# Fitting a minibinder to maize TTL1, one substitution at a time

How does a small protein cover an oily helix while also satisfying the charged and polar groups next to it? That is the problem posed by this site on the TPR repeat-containing thioredoxin TTL1 from Zea mays, where leucines and aromatic rings give way to arginine, lysine and asparagine.

Target sequence: MALGRFDHAVSSIDKARIIDPGNTEVITMHNKVKSVARARSLGNELFNSGKFSEACVAYGEGLKQHPVNKVLYCNRAACRFKLEQWEKSIEDCNEALKIQPNYTKALLRRAASYGKVAYFVLQPFLFFNPFFLI

Starting binder: RRLRRRRRAFLRRFRRLIRLYRRVRRRLPPEQRERVRRVFRLIMRFFFDDFRAALRGDDDDDDDEP

Here is the predicted structure of the unmutated complex.
Amino acid sequence: MALGRFDHAVSSIDKARIIDPGNTEVITMHNKVKSVARARSLGNELFNSGKFSEACVAYGEGLKQHPVNKVLYCNRAACRFKLEQWEKSIEDCNEALKIQPNYTKALLRRAASYGKVAYFVLQPFLFFNPFFLI
Amino acid sequence: RRLRRRRRAFLRRFRRLIRLYRRVRRRLPPEQRERVRRVFRLIMRFFFDDFRAALRGDDDDDDDEP
């Protein structure tokens, strides 16, 4: 169903080009929509295959072209969480929350990352000389 | 429904972290004990603030995103 709405949006943009062929803003919006959709689709496929580093790169490519996209940030945060890059995951959640402060998925993901940070701050004190953060 | 399951998972993680902190506190040298306590409490505050904010959220489900 989402693909049908995407195809409809693409068709509507193409019709606008025929009526006003010099409208660069319509052409730019069409390219932006396709770029975001490709980045999400490729990243999701890679993520579901367990290729988290590659998924992270794919979502990052989408963000280069559309830097105000909460979903791409939140998805990259999921990759970084799986890669045990807790701080980078939090940074991407922060970016998603700047776009939408009540974005529940990003809040839960950031909370999960804070839990991991707490765990790894404490664990070394059980086995080695304490690792101290601030 | 999904939020209820996520709530239970976060509460389990919280209890694990508290148990871990209690074990660590018993093994800390005195000069480290206050620093570790402050850092742990700060991180746990952020953890709970985000979790509480997420519980107040309305619709939380984006289609099949990770």

The binder lays two helices against the target stretch from L107 to L126, and its acidic tail reaches toward target R40, N75 and K105. All structures and outcomes here are model predictions, untested by experiment. Each mutant is made from, and compared with, the best design so far, called the incumbent.

## I43M

Applied to the starting binder, I43M is predicted to be detrimental to binding. In the second helix, I43 rests against target Y114 and A118, whereas methionine keeps only A118. The branched isoleucine probably fills this space better than a flexible chain, and it stays.

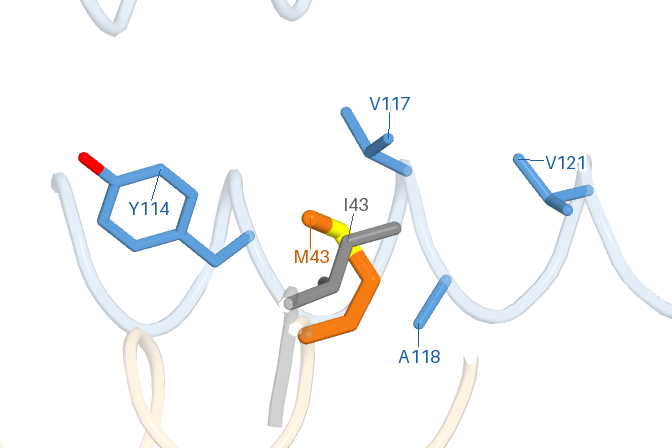
I43M, with the old side chain in gray, the new one in orange, and target Y114, V117, A118 and V121 in blue. In every panel, a dashed line is a polar contact in that particular model; the discussion ignores those that don't recur across predictions.

## L20N

L20N may make the binder less potent than the incumbent, according to the model. From the first helix, L20 touches target Y119, L122 and L126, while asparagine reaches only L126. A polar amide seems a poor match for this greasy patch, and the substitution is dropped.

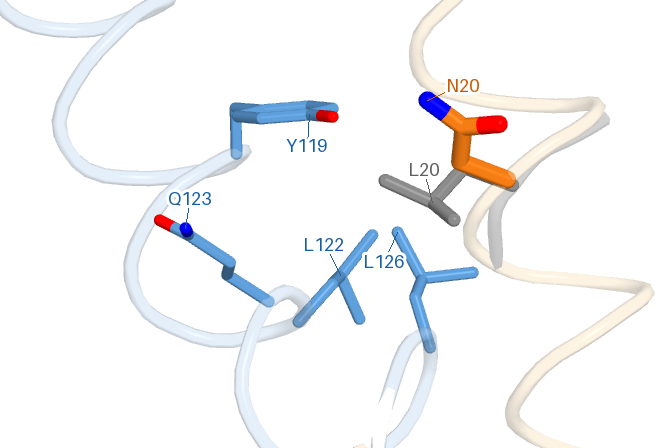
L20N beside target Y119, L122, Q123 and L126.

## L3R

For L3R, the predicted binding call is an improvement. Neither residue makes a lasting target contact from the start of the first helix, and binder L17 loses its contact with target G115, so the contacts do not explain the gain. This mutant becomes the incumbent.

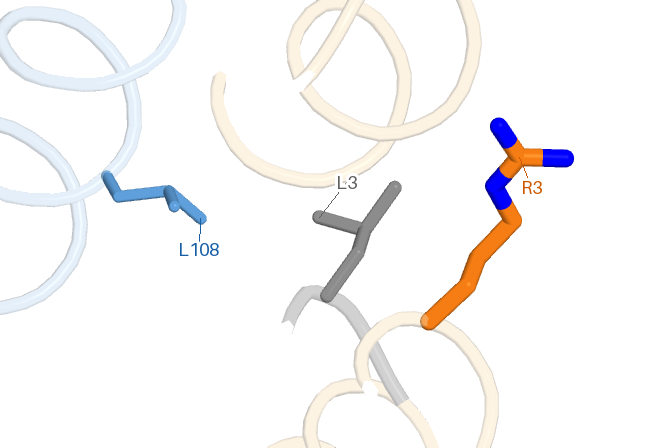
L3R shown with target L108.

## D58T

D58T is predicted to be neutral for binding. This tail residue hydrogen-bonds to target T104 through its own backbone, which threonine does too, so the side chain may matter little. The incumbent keeps D58.

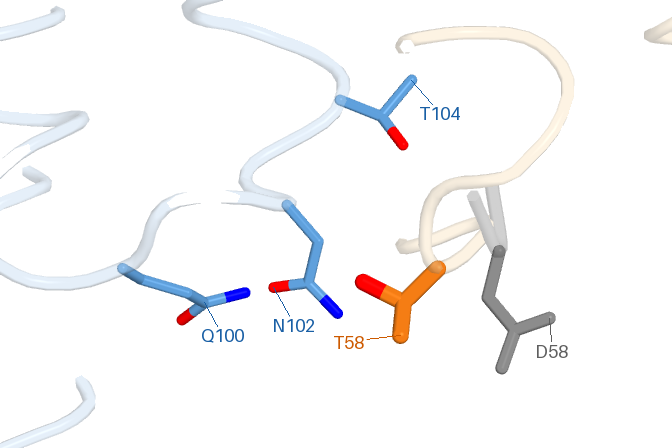
D58T with target Q100, N102 and T104.

## R23D

R23D is expected to leave the binder less potent. In the first helix, R23 leans on target L126, which aspartate hardly reaches. Arginine's long carbon stem likely offers a nonpolar surface that a short acid cannot, and R23 is retained.

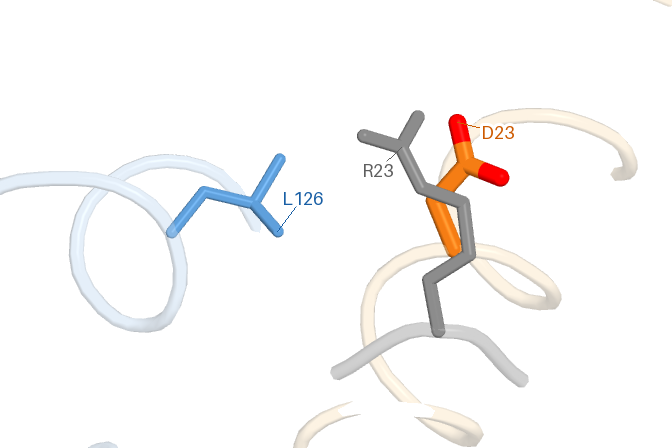
R23D and target L126.

## L20I

The computed call on L20I is essentially unchanged binding. Isoleucine preserves leucine's contacts with target Y119, L122 and L126. Taken with L20N, this suggests that hydrophobic bulk matters more here than where the chain branches. The incumbent stands.

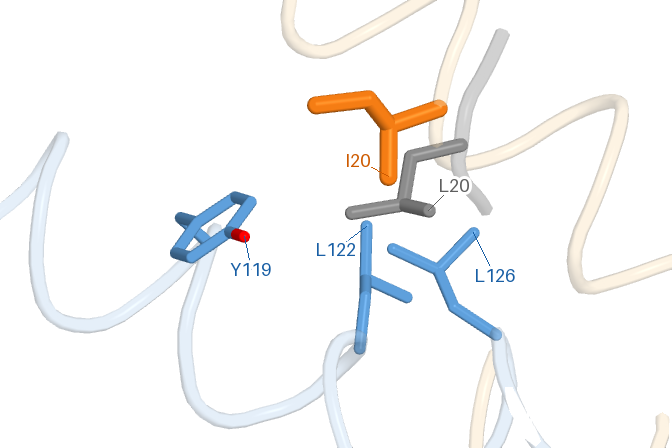
L20I with target Y119, L122 and L126.

## D61H

In this binder, D61H is predicted to have little effect on binding. The tail's D61 touches target K105 and hydrogen-bonds to its backbone, while histidine finds no stable partner. Those contacts appear dispensable, but with nothing gained, D61 remains.

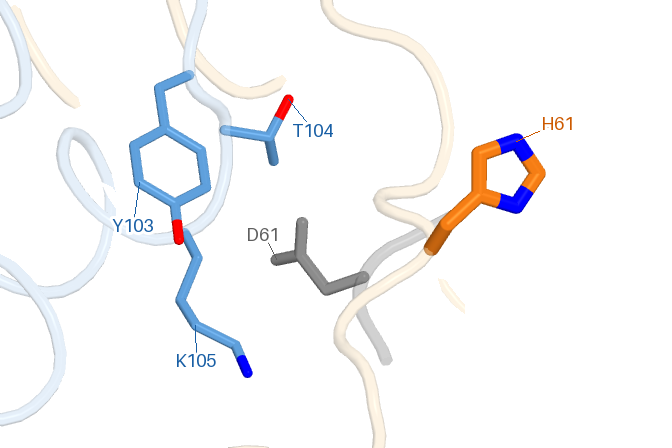
D61H alongside target Y103, T104 and K105.

## G57S

Modelling suggests that G57S makes the binder more potent. Just past the second helix, glycine only grazes target T104. Serine hydrogen-bonds to T104 and to the backbone of target N102, and also rests against N102.

Nearby, binder D59 gains hydrogen bonds to target Q100 and the T104 backbone, while binder D58 loses its bond to T104. The added hydroxyl plausibly helps seat the tail on this polar target loop. G57S joins L3R in the incumbent.

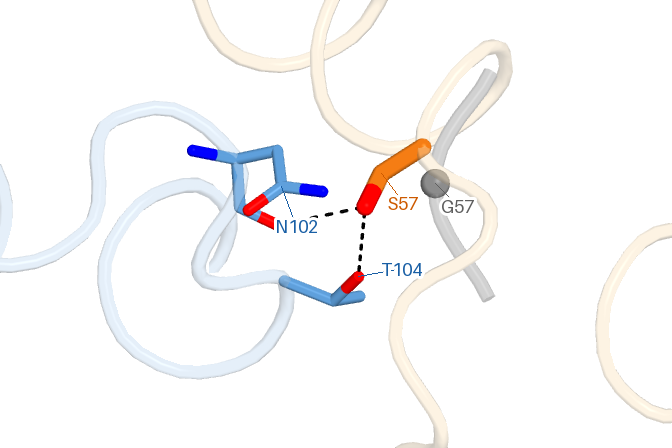
G57S with target N102 and T104.

## V24Y

With V24Y, the prediction is weakened binding. V24, in the first helix, nestles among target L122, F125 and L126. Tyrosine keeps L126 and reaches target F132 but gives up L122 and F125. Binder R23 also loses contact with L126, and binder R27 loses its hydrogen bond to the L126 backbone. The ring is probably too large for this niche, so valine stays.

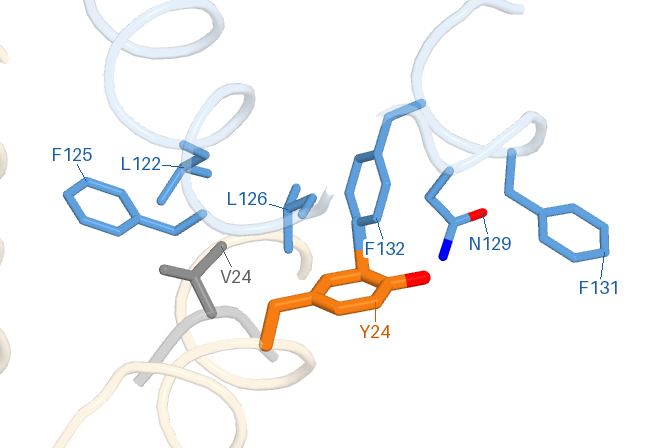
V24Y among target residues including L122, F125, L126 and F132.

## L28V

L28V is predicted to harm binding. Both residues touch target F125 from the loop between the helices, but in the mutant, binder L17, L20 and Y21 lose contact with target A118, L126 and L122, respectively. The shorter side chain may shift the first helix in reaching F125. The incumbent keeps leucine.

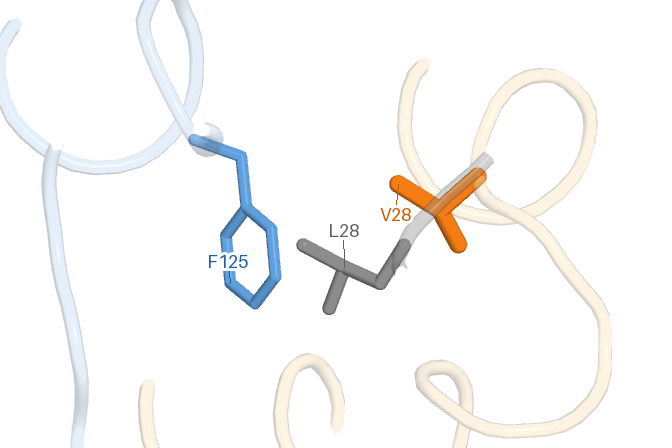
L28V next to target F125.

## L20N on the L3R/G57S background

Applied to the current incumbent, L20N is again expected to reduce potency. Asparagine once more keeps target L126 but loses Y119 and L122, and binder R23 slips off L126. This supports the idea that the position needs a hydrophobic residue, and L20 stays.

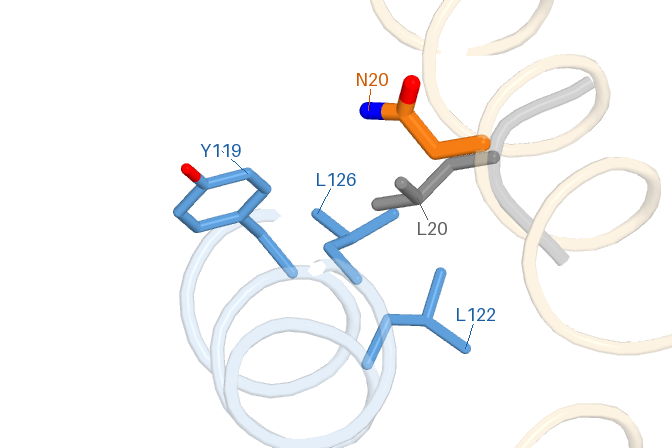
L20N with target Y119, L122 and L126.

## P66G

For P66G, the computed call is greatly weakened binding. The binder's terminal proline sits against target F47 and N75, with its backbone hydrogen-bonded to target K105 and R109. Glycine merely brushes target N44 and N75.

Binder E65 also loses its salt bridge to target R40 and its hydrogen bond to N44, although binder D64 picks up R40. Binder D62 loses its backbone bond to K105. Proline's rigid ring likely both fills space and holds the tail in register, and it is kept.

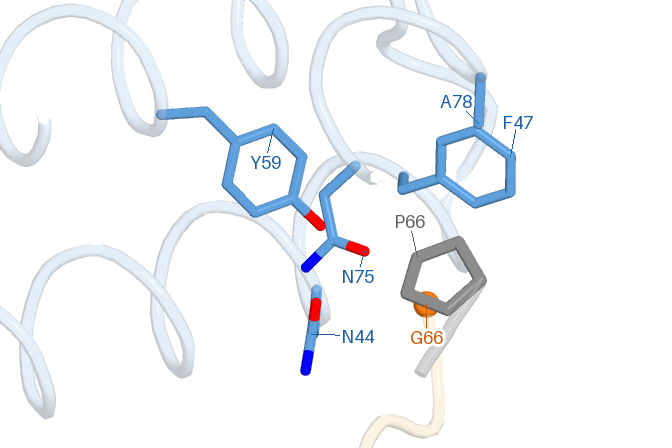
P66G with target N44, F47, Y59, N75 and A78.

## R6H

R6H is predicted to be neutral for binding. Arginine and histidine both lie against target L108 from the first helix, so this contact seems not to depend on a full positive charge. The incumbent is unchanged.

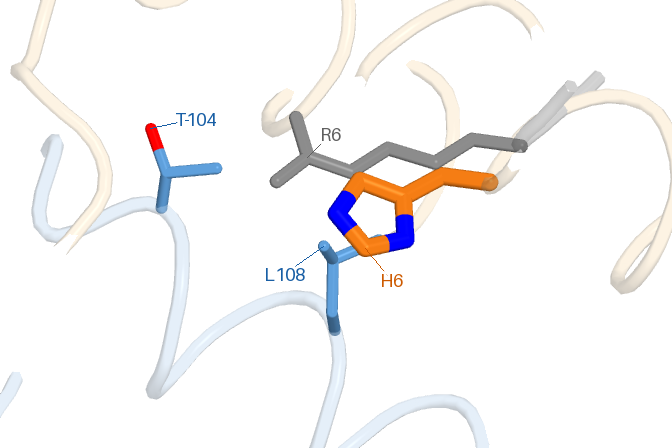
R6H with target T104 and L108.

## F46E

F46E is expected to leave the binder about as potent as the incumbent. Glutamate touches target Y114 from the second helix, as phenylalanine does. Perhaps its carbon stem supplies the contact while its charge stays in water. The substitution is not carried forward.

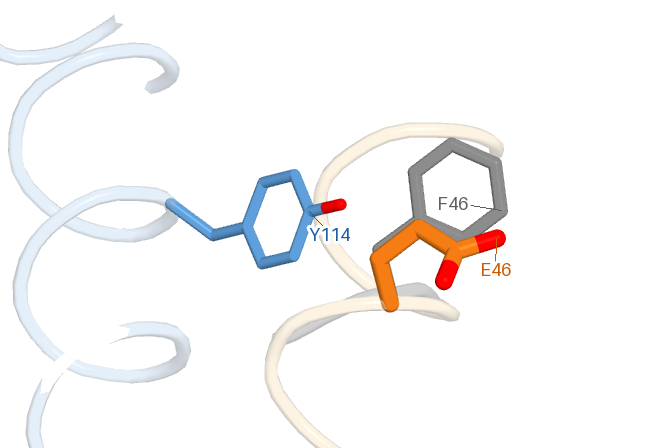
F46E beside target Y114.

## D50S

The predicted call for D50S is improved binding. In the second helix, D50 contacts target L107, R110, A111 and Y114 and forms a salt bridge with R110. Serine keeps the A111 contact and hydrogen-bonds to R110 and the L107 backbone.

Among other shifts, binder V39 and F47 gain contacts with target V121 and Y114, respectively, while binder R23 leaves target L126. A small hydroxyl may be easier to bury here than a carboxylate, even at the cost of a salt bridge. D50S enters the incumbent.

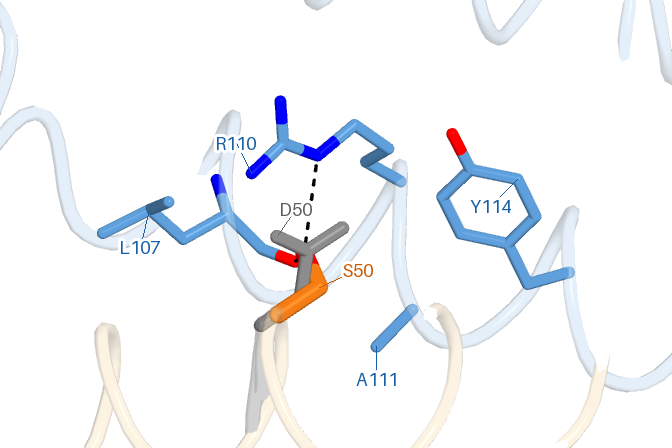
D50S with target L107, R110, A111 and Y114.

## M44L

M44L is predicted to be strongly detrimental to binding. From the second helix, M44 only skims target A118, and leucine makes no persistent contact, while binder F10 gains one with target A111. These small changes do not explain so large a loss, though packing between the binder's own helices might. M44 stays.

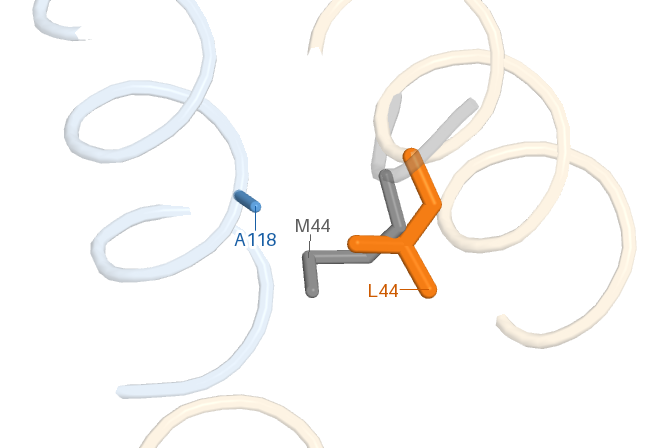
M44L with target A118.

## The best design: L3R/G57S/D50S

The best design overall carries L3R/G57S/D50S. It is predicted to bind far better than the starting binder, and its interface is modelled with confidence.

Final sequence: RRRRRRRRAFLRRFRRLIRLYRRVRRRLPPEQRERVRRVFRLIMRFFFDSFRAALRSDDDDDDDEP

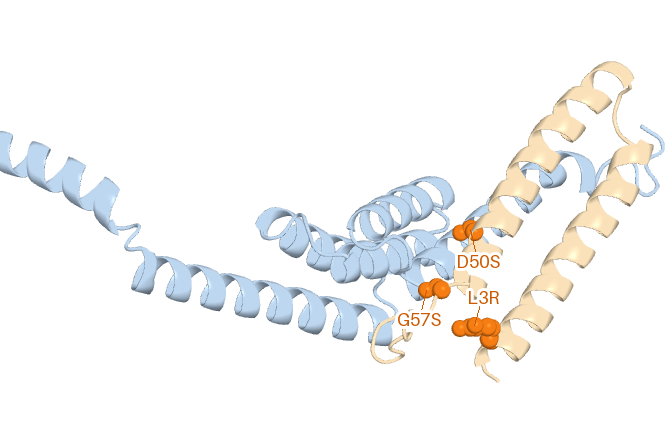
The whole final complex, with the target in pale blue, the binder in pale orange and the side chains of L3R/G57S/D50S as orange spheres.

## What TTL1 wants from a binder

Along the target helix from Y114 to L126, the predictions favor well-fitted aliphatic side chains on the binder: leucine or isoleucine at 20, valine at 24, leucine at 28 and isoleucine at 43. Toward target N102, T104 and R110, they favor small hydrogen-bonding residues, with serine at binder positions 50 and 57. The tail fares best ending in proline, with E65 paired to target R40. Binder positions 6, 46, 58 and 61 tolerate the substitutions tried.

The predictions disfavor a polar amide at binder position 20, a short acid at 23, a bulky ring at 24, a shorter branch at 28, methionine at 43 and especially glycine at 66. They also prefer arginine to leucine at 3 and, strongly, methionine to leucine at 44, so a position with little target contact should not be assumed free to change.